# Editing a nanobody against a SPASM domain protein

The target is a bacterial 4Fe4S-binding SPASM domain-containing protein.

Target sequence: MSRRPPCAGLWNTPMVHVDGDLTTCCLDEHLENRLGNLREHSLAELWEGETIQRWRLAQVEGRFEDSGPLCTRCNWQSAGAYPPDKVQAWLRRFRDRHGS

Starting nanobody: QVQLVESGGGLVRTGGSLRLSCAASGSDDIFVYMKWYRQAPGLQREWIATIYLSGIVKYASSVEGRFTGSRENEETVYLYLNNLEPEDTAVYYCEVFSLLRYRYYWGQGTQVTVSS

Predicted structure:
């Protein structure tokens, strides 16, 4: 109960602002979690890119200070959690892409 | 059933070194971190280090610079104890967190004794 879960938004909420900037959260008014711009990069490139994968791993490990900057001040008890079985599946795929 | 086995403890002189290991088995879970604790007789258990799946290691201030944690693989971590002092005498335990089961598991511990 006391352990903060990974936020579902990092997997399920590719939020695009009107100018094409991609972030992880609909509440990111100031683009603190900006991943890049869709006029310059594809959604797949950004949503599977190193930055968001690093943020996802940090949250899975409980290291929220090393994840997206917006997430350090989030009202996380009101946010949706990424389910444990999906986190485990993601970890297996992440492990396969990054070696042993 | 998750099982943890610590090993590598023993008797060493002041200034000596040891390598502790912790191996987890009995589950297909991916353990996102493994922690080292120690407990000296009559004292509360003290957190020593956290070794994350990513390879990042965080240390208690009391041991930083002398102890080094590392991960061999998803199930095995080491704790290198250098420049040991009699105050480091304790039983050293490891702890894992199972994300799938959302719970912690502990080993039986390994004794480290540092003589003057």
């Amino acid at each position: 109960m006391s352990r903060r879960p990974p936020c579902a938004g990092l997997w399920n909420t590719p939020m695009v602002h009107v100018d094409g900037d991609l972030t992880t959260c609909c509440l990111d008014e100031h683009l603190e979690n900006r991943l890049g711009n869709l006029r310059e990069h594809s959604l797949a490139e950004l949503w599977e890119g190193e930055t968001i994968q690093r943020w996802r791993l940090a949250q899975v490990e409980g290291r929220f200070e090393d994840s997206g900057p917006l997430c350090t001040r989030c009202n996380w008890q009101s946010a949706g959690a990424y389910p444990p079985d999906k986190v485990q599946a993601w970890l297996r795929r992440f492990r396969d892409r990054h070696g042993s | 059933q998750v099982q943890l086995v610590e090993s590598g403890g023993g008797l060493v002189r002041t200034g000596g070194s040891l390598r502790l290991s912790c191996a987890a088995s009995g589950s297909d879970d991916i353990f996102v971190y493994m922690k080292w604790y120690r407990q000296a007789p009559g004292l509360q258990r003290e957190w020593i280090a956290t070794i994350y799946l990513s390879g990042i290691v965080k240390y208690a201030s009391s041991v930083e610079g002398r102890f080094t944690g590392s991960r061999e693989n998803e199930e095995t971590v080491y704790l290198y104890l250098n420049n040991l002092e009699p105050e480091d005498t304790a039983v050293y335990y490891c702890e894992v967190f199972s994300l799938l089961r959302y719970r912690y598991y502990w080993g039986q511990g390994t004794q480290v004794t540092v003589s003057s």

All structures and effects on binding here are computed predictions, with no experimental test behind them.

## Tyr33Asp

What does Tyr33Asp do in the binder's CDR1, where the tyrosine only grazes target Arg3 and Glu61? The edit is predicted to be beneficial, and this design becomes the reference, the best so far and the basis for further edits. Asp33 forms a salt bridge with Arg3, likely turning an underused position into a charge anchor. Binder Lys58 also gains a salt bridge to target Asp66.

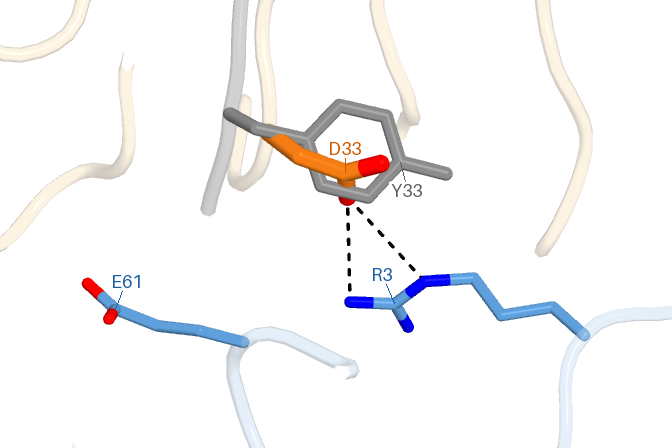
Tyr33Asp, with the old side chain in gray, the new one in orange, and target Arg3 and Glu61 in blue. In every panel, a dashed line is a polar contact in that particular model; the description keeps to bonds found in a majority of the models.

## Leu53Glu and Ser54Ile

In CDR2, Leu53 and Ser54 both hydrogen-bond to target Glu61, and the leucine rests against target Leu91 and Arg95. How do Leu53Glu and Ser54Ile fare together? The pair is predicted to be neutral, so the reference stays. Glu53 forms a salt bridge with Arg95 but sits near the negative Glu61, while Ile54 trades its hydrogen bonds for packing against target Leu57 and Phe94. Gains and costs may cancel.

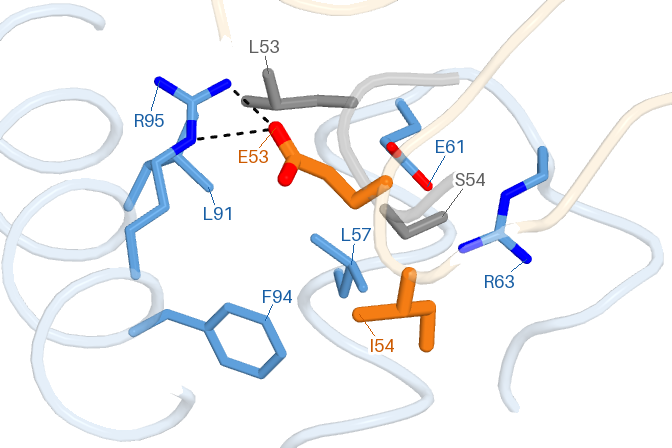
Leu53Glu and Ser54Ile among target Leu57, Glu61, Phe94 and Arg95.

## Phe97Tyr

Phe97 in CDR3 lies against target Arg3. What happens when Phe97Tyr adds a hydroxyl? The predicted effect is deleterious, and the edit is dropped. Tyr97 still lies against Arg3, so the contacts do not explain the decline.

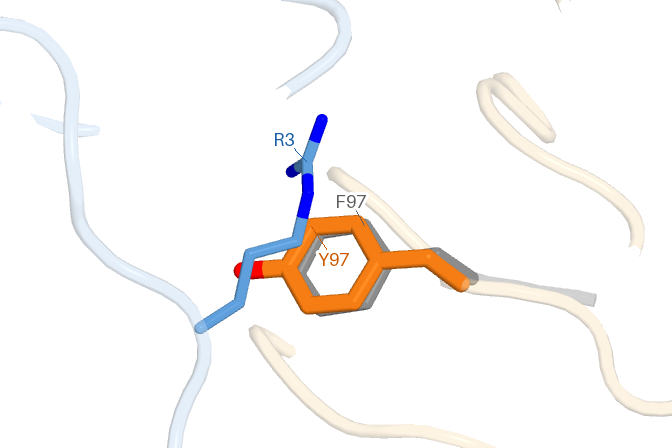
Phe97Tyr beside target Arg3.

## Leu53Ile and Leu99Ile

Binder Leu53 meets target Glu61, Leu91 and Arg95, while Leu99 in CDR3 touches target Val87 and Gln88. Does moving their branch points with Leu53Ile and Leu99Ile matter? Together they are predicted to be beneficial, and both enter the reference.

Ile53 adds a backbone hydrogen bond to Arg95, Ile99 also reaches target Pro84, and binder Ile30 and Leu100 gain backbone hydrogen bonds to Gln88. The new shapes may seat the loops better, though neither edit can be credited alone.

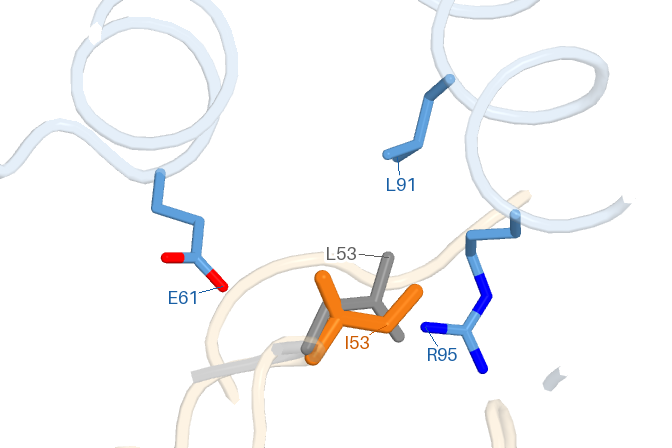
Leu53Ile with target Glu61, Leu91 and Arg95.

## Asp29Leu and Ser54Arg

Asp29 in CDR1 skims target Gln88, and binder Ser54 hydrogen-bonds to target Glu61. What follows from Asp29Leu with Ser54Arg? The combination is predicted to be strongly deleterious and is set aside. The nanobody can no longer be placed reliably on the target. Arginine may be too large for the serine's spot, but the lost aspartate could also matter.

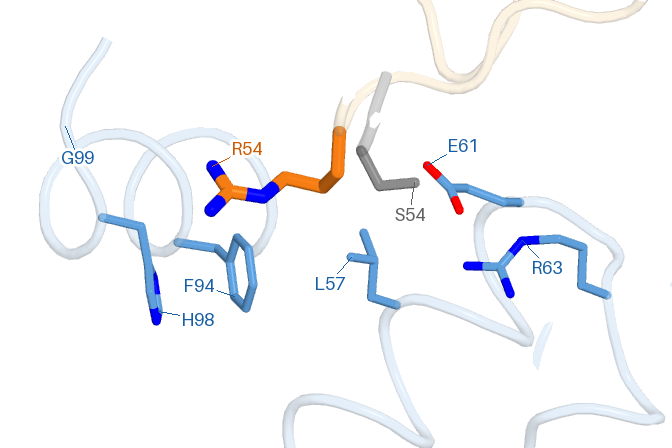
Ser54Arg with target Leu57, Glu61, Arg63 and Phe94.

## Ser54Pro and Phe97Tyr

What if Ser54Pro replaces that same partner of target Glu61, while Phe97Tyr alters the ring against target Arg3? The prediction is strongly deleterious, leaving the reference unchanged. Tyr97 keeps its contact, but Pro54 loses the bonds to Glu61 and only brushes target Leu57. Proline has neither a hydroxyl nor a backbone NH, which probably explains why the pair fares worse than Phe97Tyr did alone.

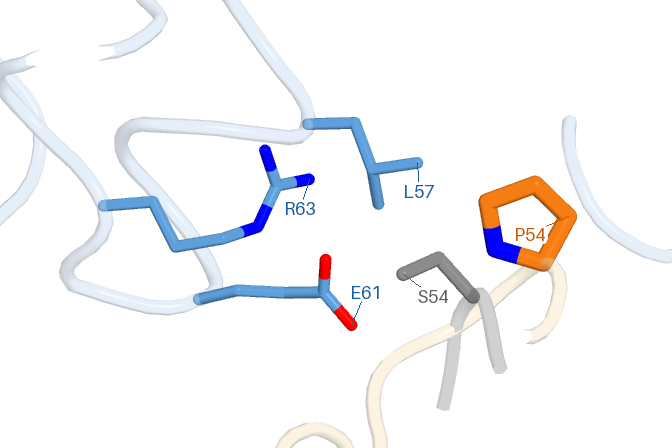
Ser54Pro near target Leu57, Glu61 and Arg63.

## Phe97Gly

How does the binder respond when Phe97Gly removes the ring resting on target Arg3? This edit is predicted to be beneficial and joins the reference. Gly97 hardly contacts Arg3, but binder Tyr102 now bonds to that residue backbone to backbone, replacing a side-chain hydrogen bond. Binder Tyr104 pairs likewise with target Met1. Removing bulk may let CDR3 align with the start of the target chain.

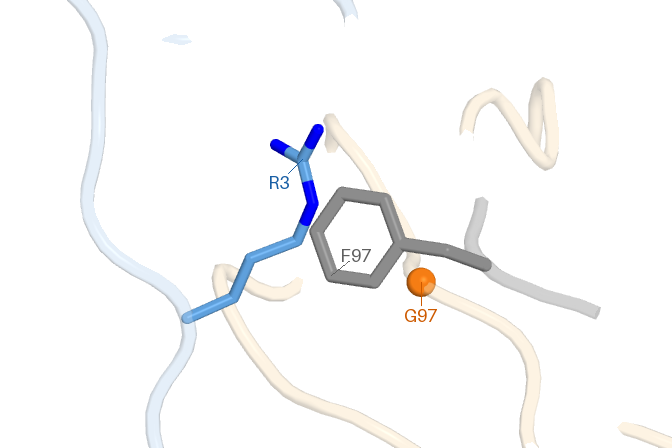
Phe97Gly next to target Arg3.

## Asp33Glu and Tyr102Lys

Binder Asp33 holds the salt bridge to target Arg3. Tyr102 in CDR3 bonds to the backbone of target Arg3 and Tyr82 and leans on Pro5 and Pro84. What do Asp33Glu and Tyr102Lys change? They are predicted to be strongly deleterious, and neither is kept. The salt bridge disappears, and Lys102 only grazes target Met1 and Pro84. Glutamate's extra length may spoil the charge pairing, although either edit could be responsible.

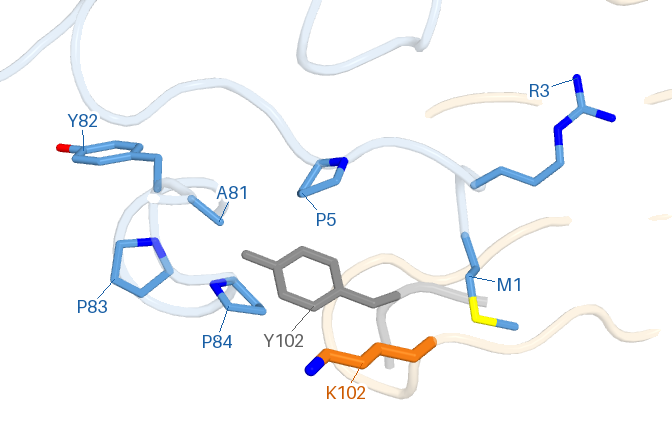
Tyr102Lys with target Met1, Arg3, Pro5, Tyr82 and Pro84.

## Tyr52Trp

Tyr52 in CDR2 sits against target Glu61 and Arg63. How does the larger ring of Tyr52Trp compare? It is predicted to be strongly deleterious, so tyrosine stays. Trp52 keeps both contacts and adds a hydrogen bond to the Glu61 backbone, but binder Lys58 loses target Asp66 and binder Ile99 loses target Pro84. Fitting the bigger ring may shift the rest of the interface.

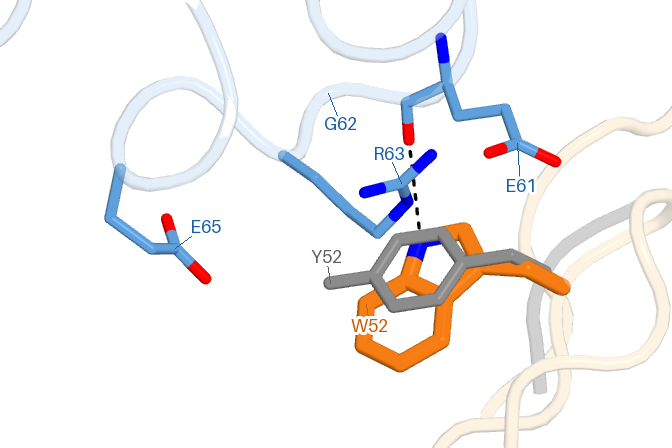
Tyr52Trp beside target Glu61, Gly62, Arg63 and Glu65.

## Gly97Ile and Leu100His

In CDR3, Gly97 scarcely reaches target Arg3, and Leu100 rests on target Pro84 and Gln88. Where do Gly97Ile and Leu100His lead? The pair is predicted to be strongly deleterious and is discarded. No dependable binding arrangement emerges. Renewed bulk at position 97 may obstruct the backbone pairing, but its effect cannot be separated from the histidine's.

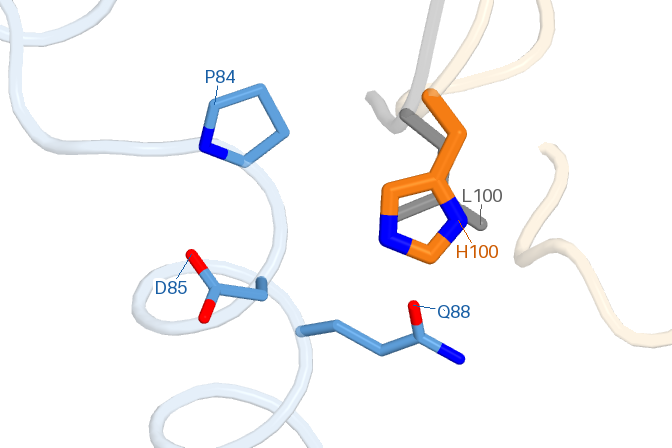
Leu100His with target Pro84, Asp85 and Gln88.

## Tyr52Arg

What does a positive charge do when Tyr52Arg replaces the ring lying on target Glu61 and Arg63? The predicted effect is strongly deleterious, and the reference stands. The binder's placement becomes uncertain. Despite acidic target residues nearby, arginine may be repelled by Arg63 or fail to reproduce the ring's packing.

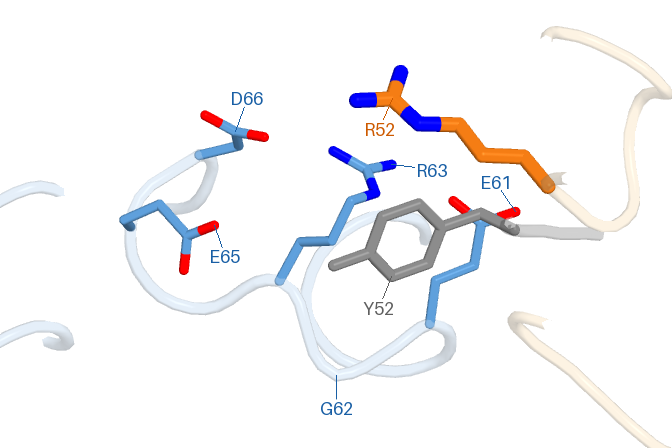
Tyr52Arg among target Glu61, Arg63, Glu65 and Asp66.

## Asp33Asn

Binder Asp33 pairs with target Arg3. What if Asp33Asn keeps the shape but removes the charge? The edit is predicted to be strongly deleterious and is not adopted. Asn33 makes only glancing contact with target Arg3 and Glu61, and bonds to target Asp66, Gln88 and Arg95 are lost elsewhere. With size nearly unchanged, the missing charge is the likely cause.

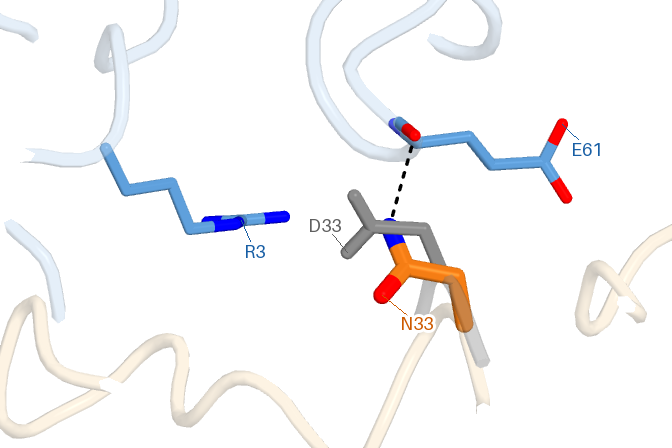
Asp33Asn with target Arg3 and Glu61.

## Val32Leu and Tyr104Asp

Val32 in CDR1 touches target Glu61, while Tyr104 in CDR3 bonds to the backbone of target Met1 and lies against Arg3. How do Val32Leu and Tyr104Asp play out? They are predicted to be strongly deleterious, so both are dropped. With no trustworthy bound structure, the cause is unclear: leucine may crowd the interface, or the lost aromatic packing may matter.

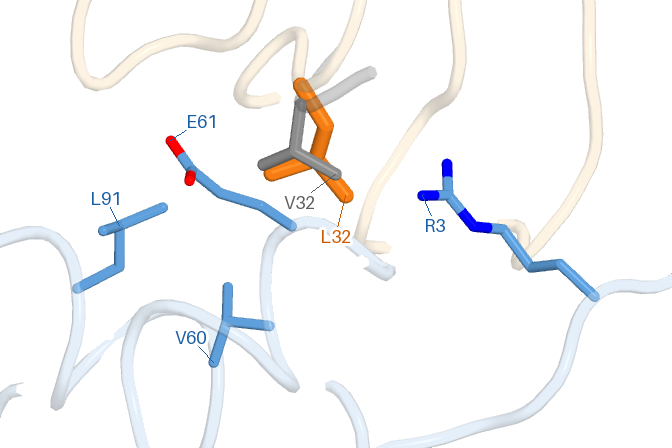
Val32Leu with target Arg3, Val60, Glu61 and Leu91.

## Val32Ala and Tyr102Gly

What comes of trimming the valine against target Glu61 with Val32Ala, while Tyr102Gly removes the side chain touching target Pro5, Tyr82 and Pro84? The pair is predicted to be beneficial, and this design becomes the reference.

Ala32 still touches Glu61, and Gly102 keeps the backbone bond to target Arg3. Binder Ile53 gains packing against target Leu91, as does binder Lys58 against target Arg63. Less bulk may let the loops settle, though the share of each edit is unknown.

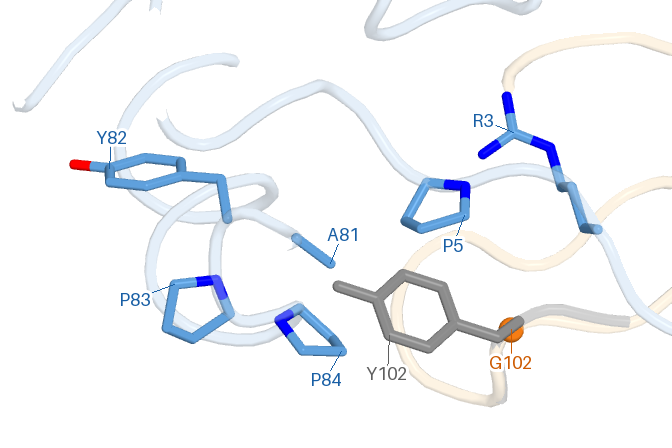
Tyr102Gly with target Arg3, Pro5, Tyr82 and Pro84.

## Asp33Leu

Binder Asp33 now touches target Glu61 as well as pairing with Arg3. How does the hydrophobic Asp33Leu fare? It is predicted to be strongly deleterious, and aspartate remains. Leu33 hardly engages either residue, and binder Ile53 loses its backbone bond to target Arg95. As with asparagine, the absent salt bridge is the probable reason.

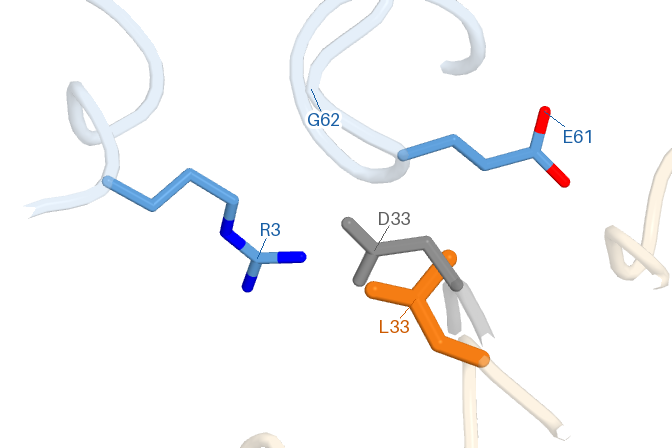
Asp33Leu near target Arg3, Glu61 and Gly62.

## Tyr52Glu

What about a negative charge, with Tyr52Glu replacing the ring against target Glu61 and Arg63? The prediction is strongly deleterious, so the reference holds. No reliable placement is found. Repulsion from Glu61 may contribute, but the tryptophan and arginine results suggest that tyrosine's particular fit is what counts.

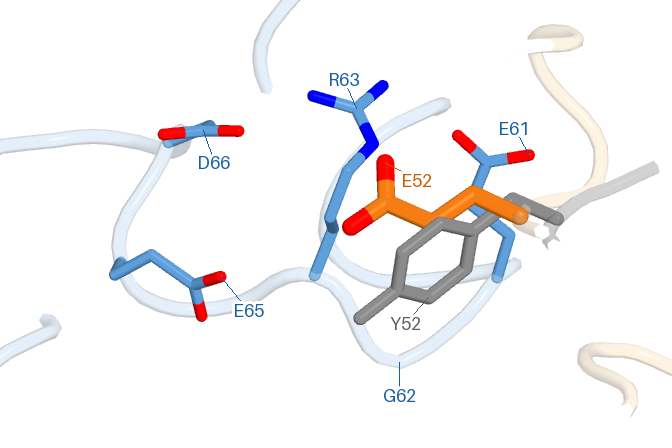
Tyr52Glu laid onto the reference's pose, with target Glu61, Arg63, Glu65 and Asp66.

## What this target wants

The best design carries Val32Ala, Tyr33Asp, Leu53Ile, Phe97Gly, Leu99Ile and Tyr102Gly. Together these edits are predicted to be strongly beneficial relative to the start, and the interface is modeled with confidence.

Final nanobody: QVQLVESGGGLVRTGGSLRLSCAASGSDDIFADMKWYRQAPGLQREWIATIYISGIVKYASSVEGRFTGSRENEETVYLYLNNLEPEDTAVYYCEVGSILRGRYYWGQGTQVTVSS

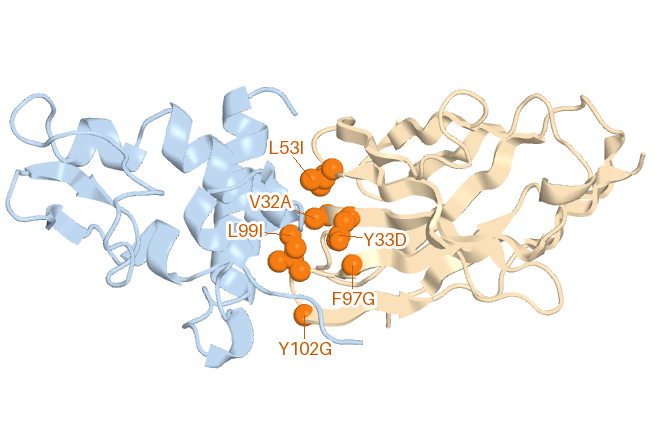
The final complex, with the target in pale blue, the binder in pale orange and the edited side chains as orange spheres.

The predictions favor a short acid at binder position 33, facing target Arg3. In CDR2, they favor Tyr52 against target Glu61 and Arg63, a branched hydrophobic Ile53 against Leu91 and Arg95, and a small hydrogen-bonding Ser54 at Glu61. Binder Lys58 pairs with target Glu65 and Asp66, and framework Glu74 with target Arg95. The binder's hydrophobic Ile30, Ile99 and Leu100 cover the target helix around Gln88.

Small residues are favored at binder position 97 and, as a pair, at 32 and 102, with the CDR3 backbone bonding to target Met1 and Arg3. The predictions argue against neutralizing Asp33, replacing Tyr52 with a larger or charged residue, or restoring bulk at 97. Proline or arginine at 54 also looks risky, though each was tried only alongside another edit.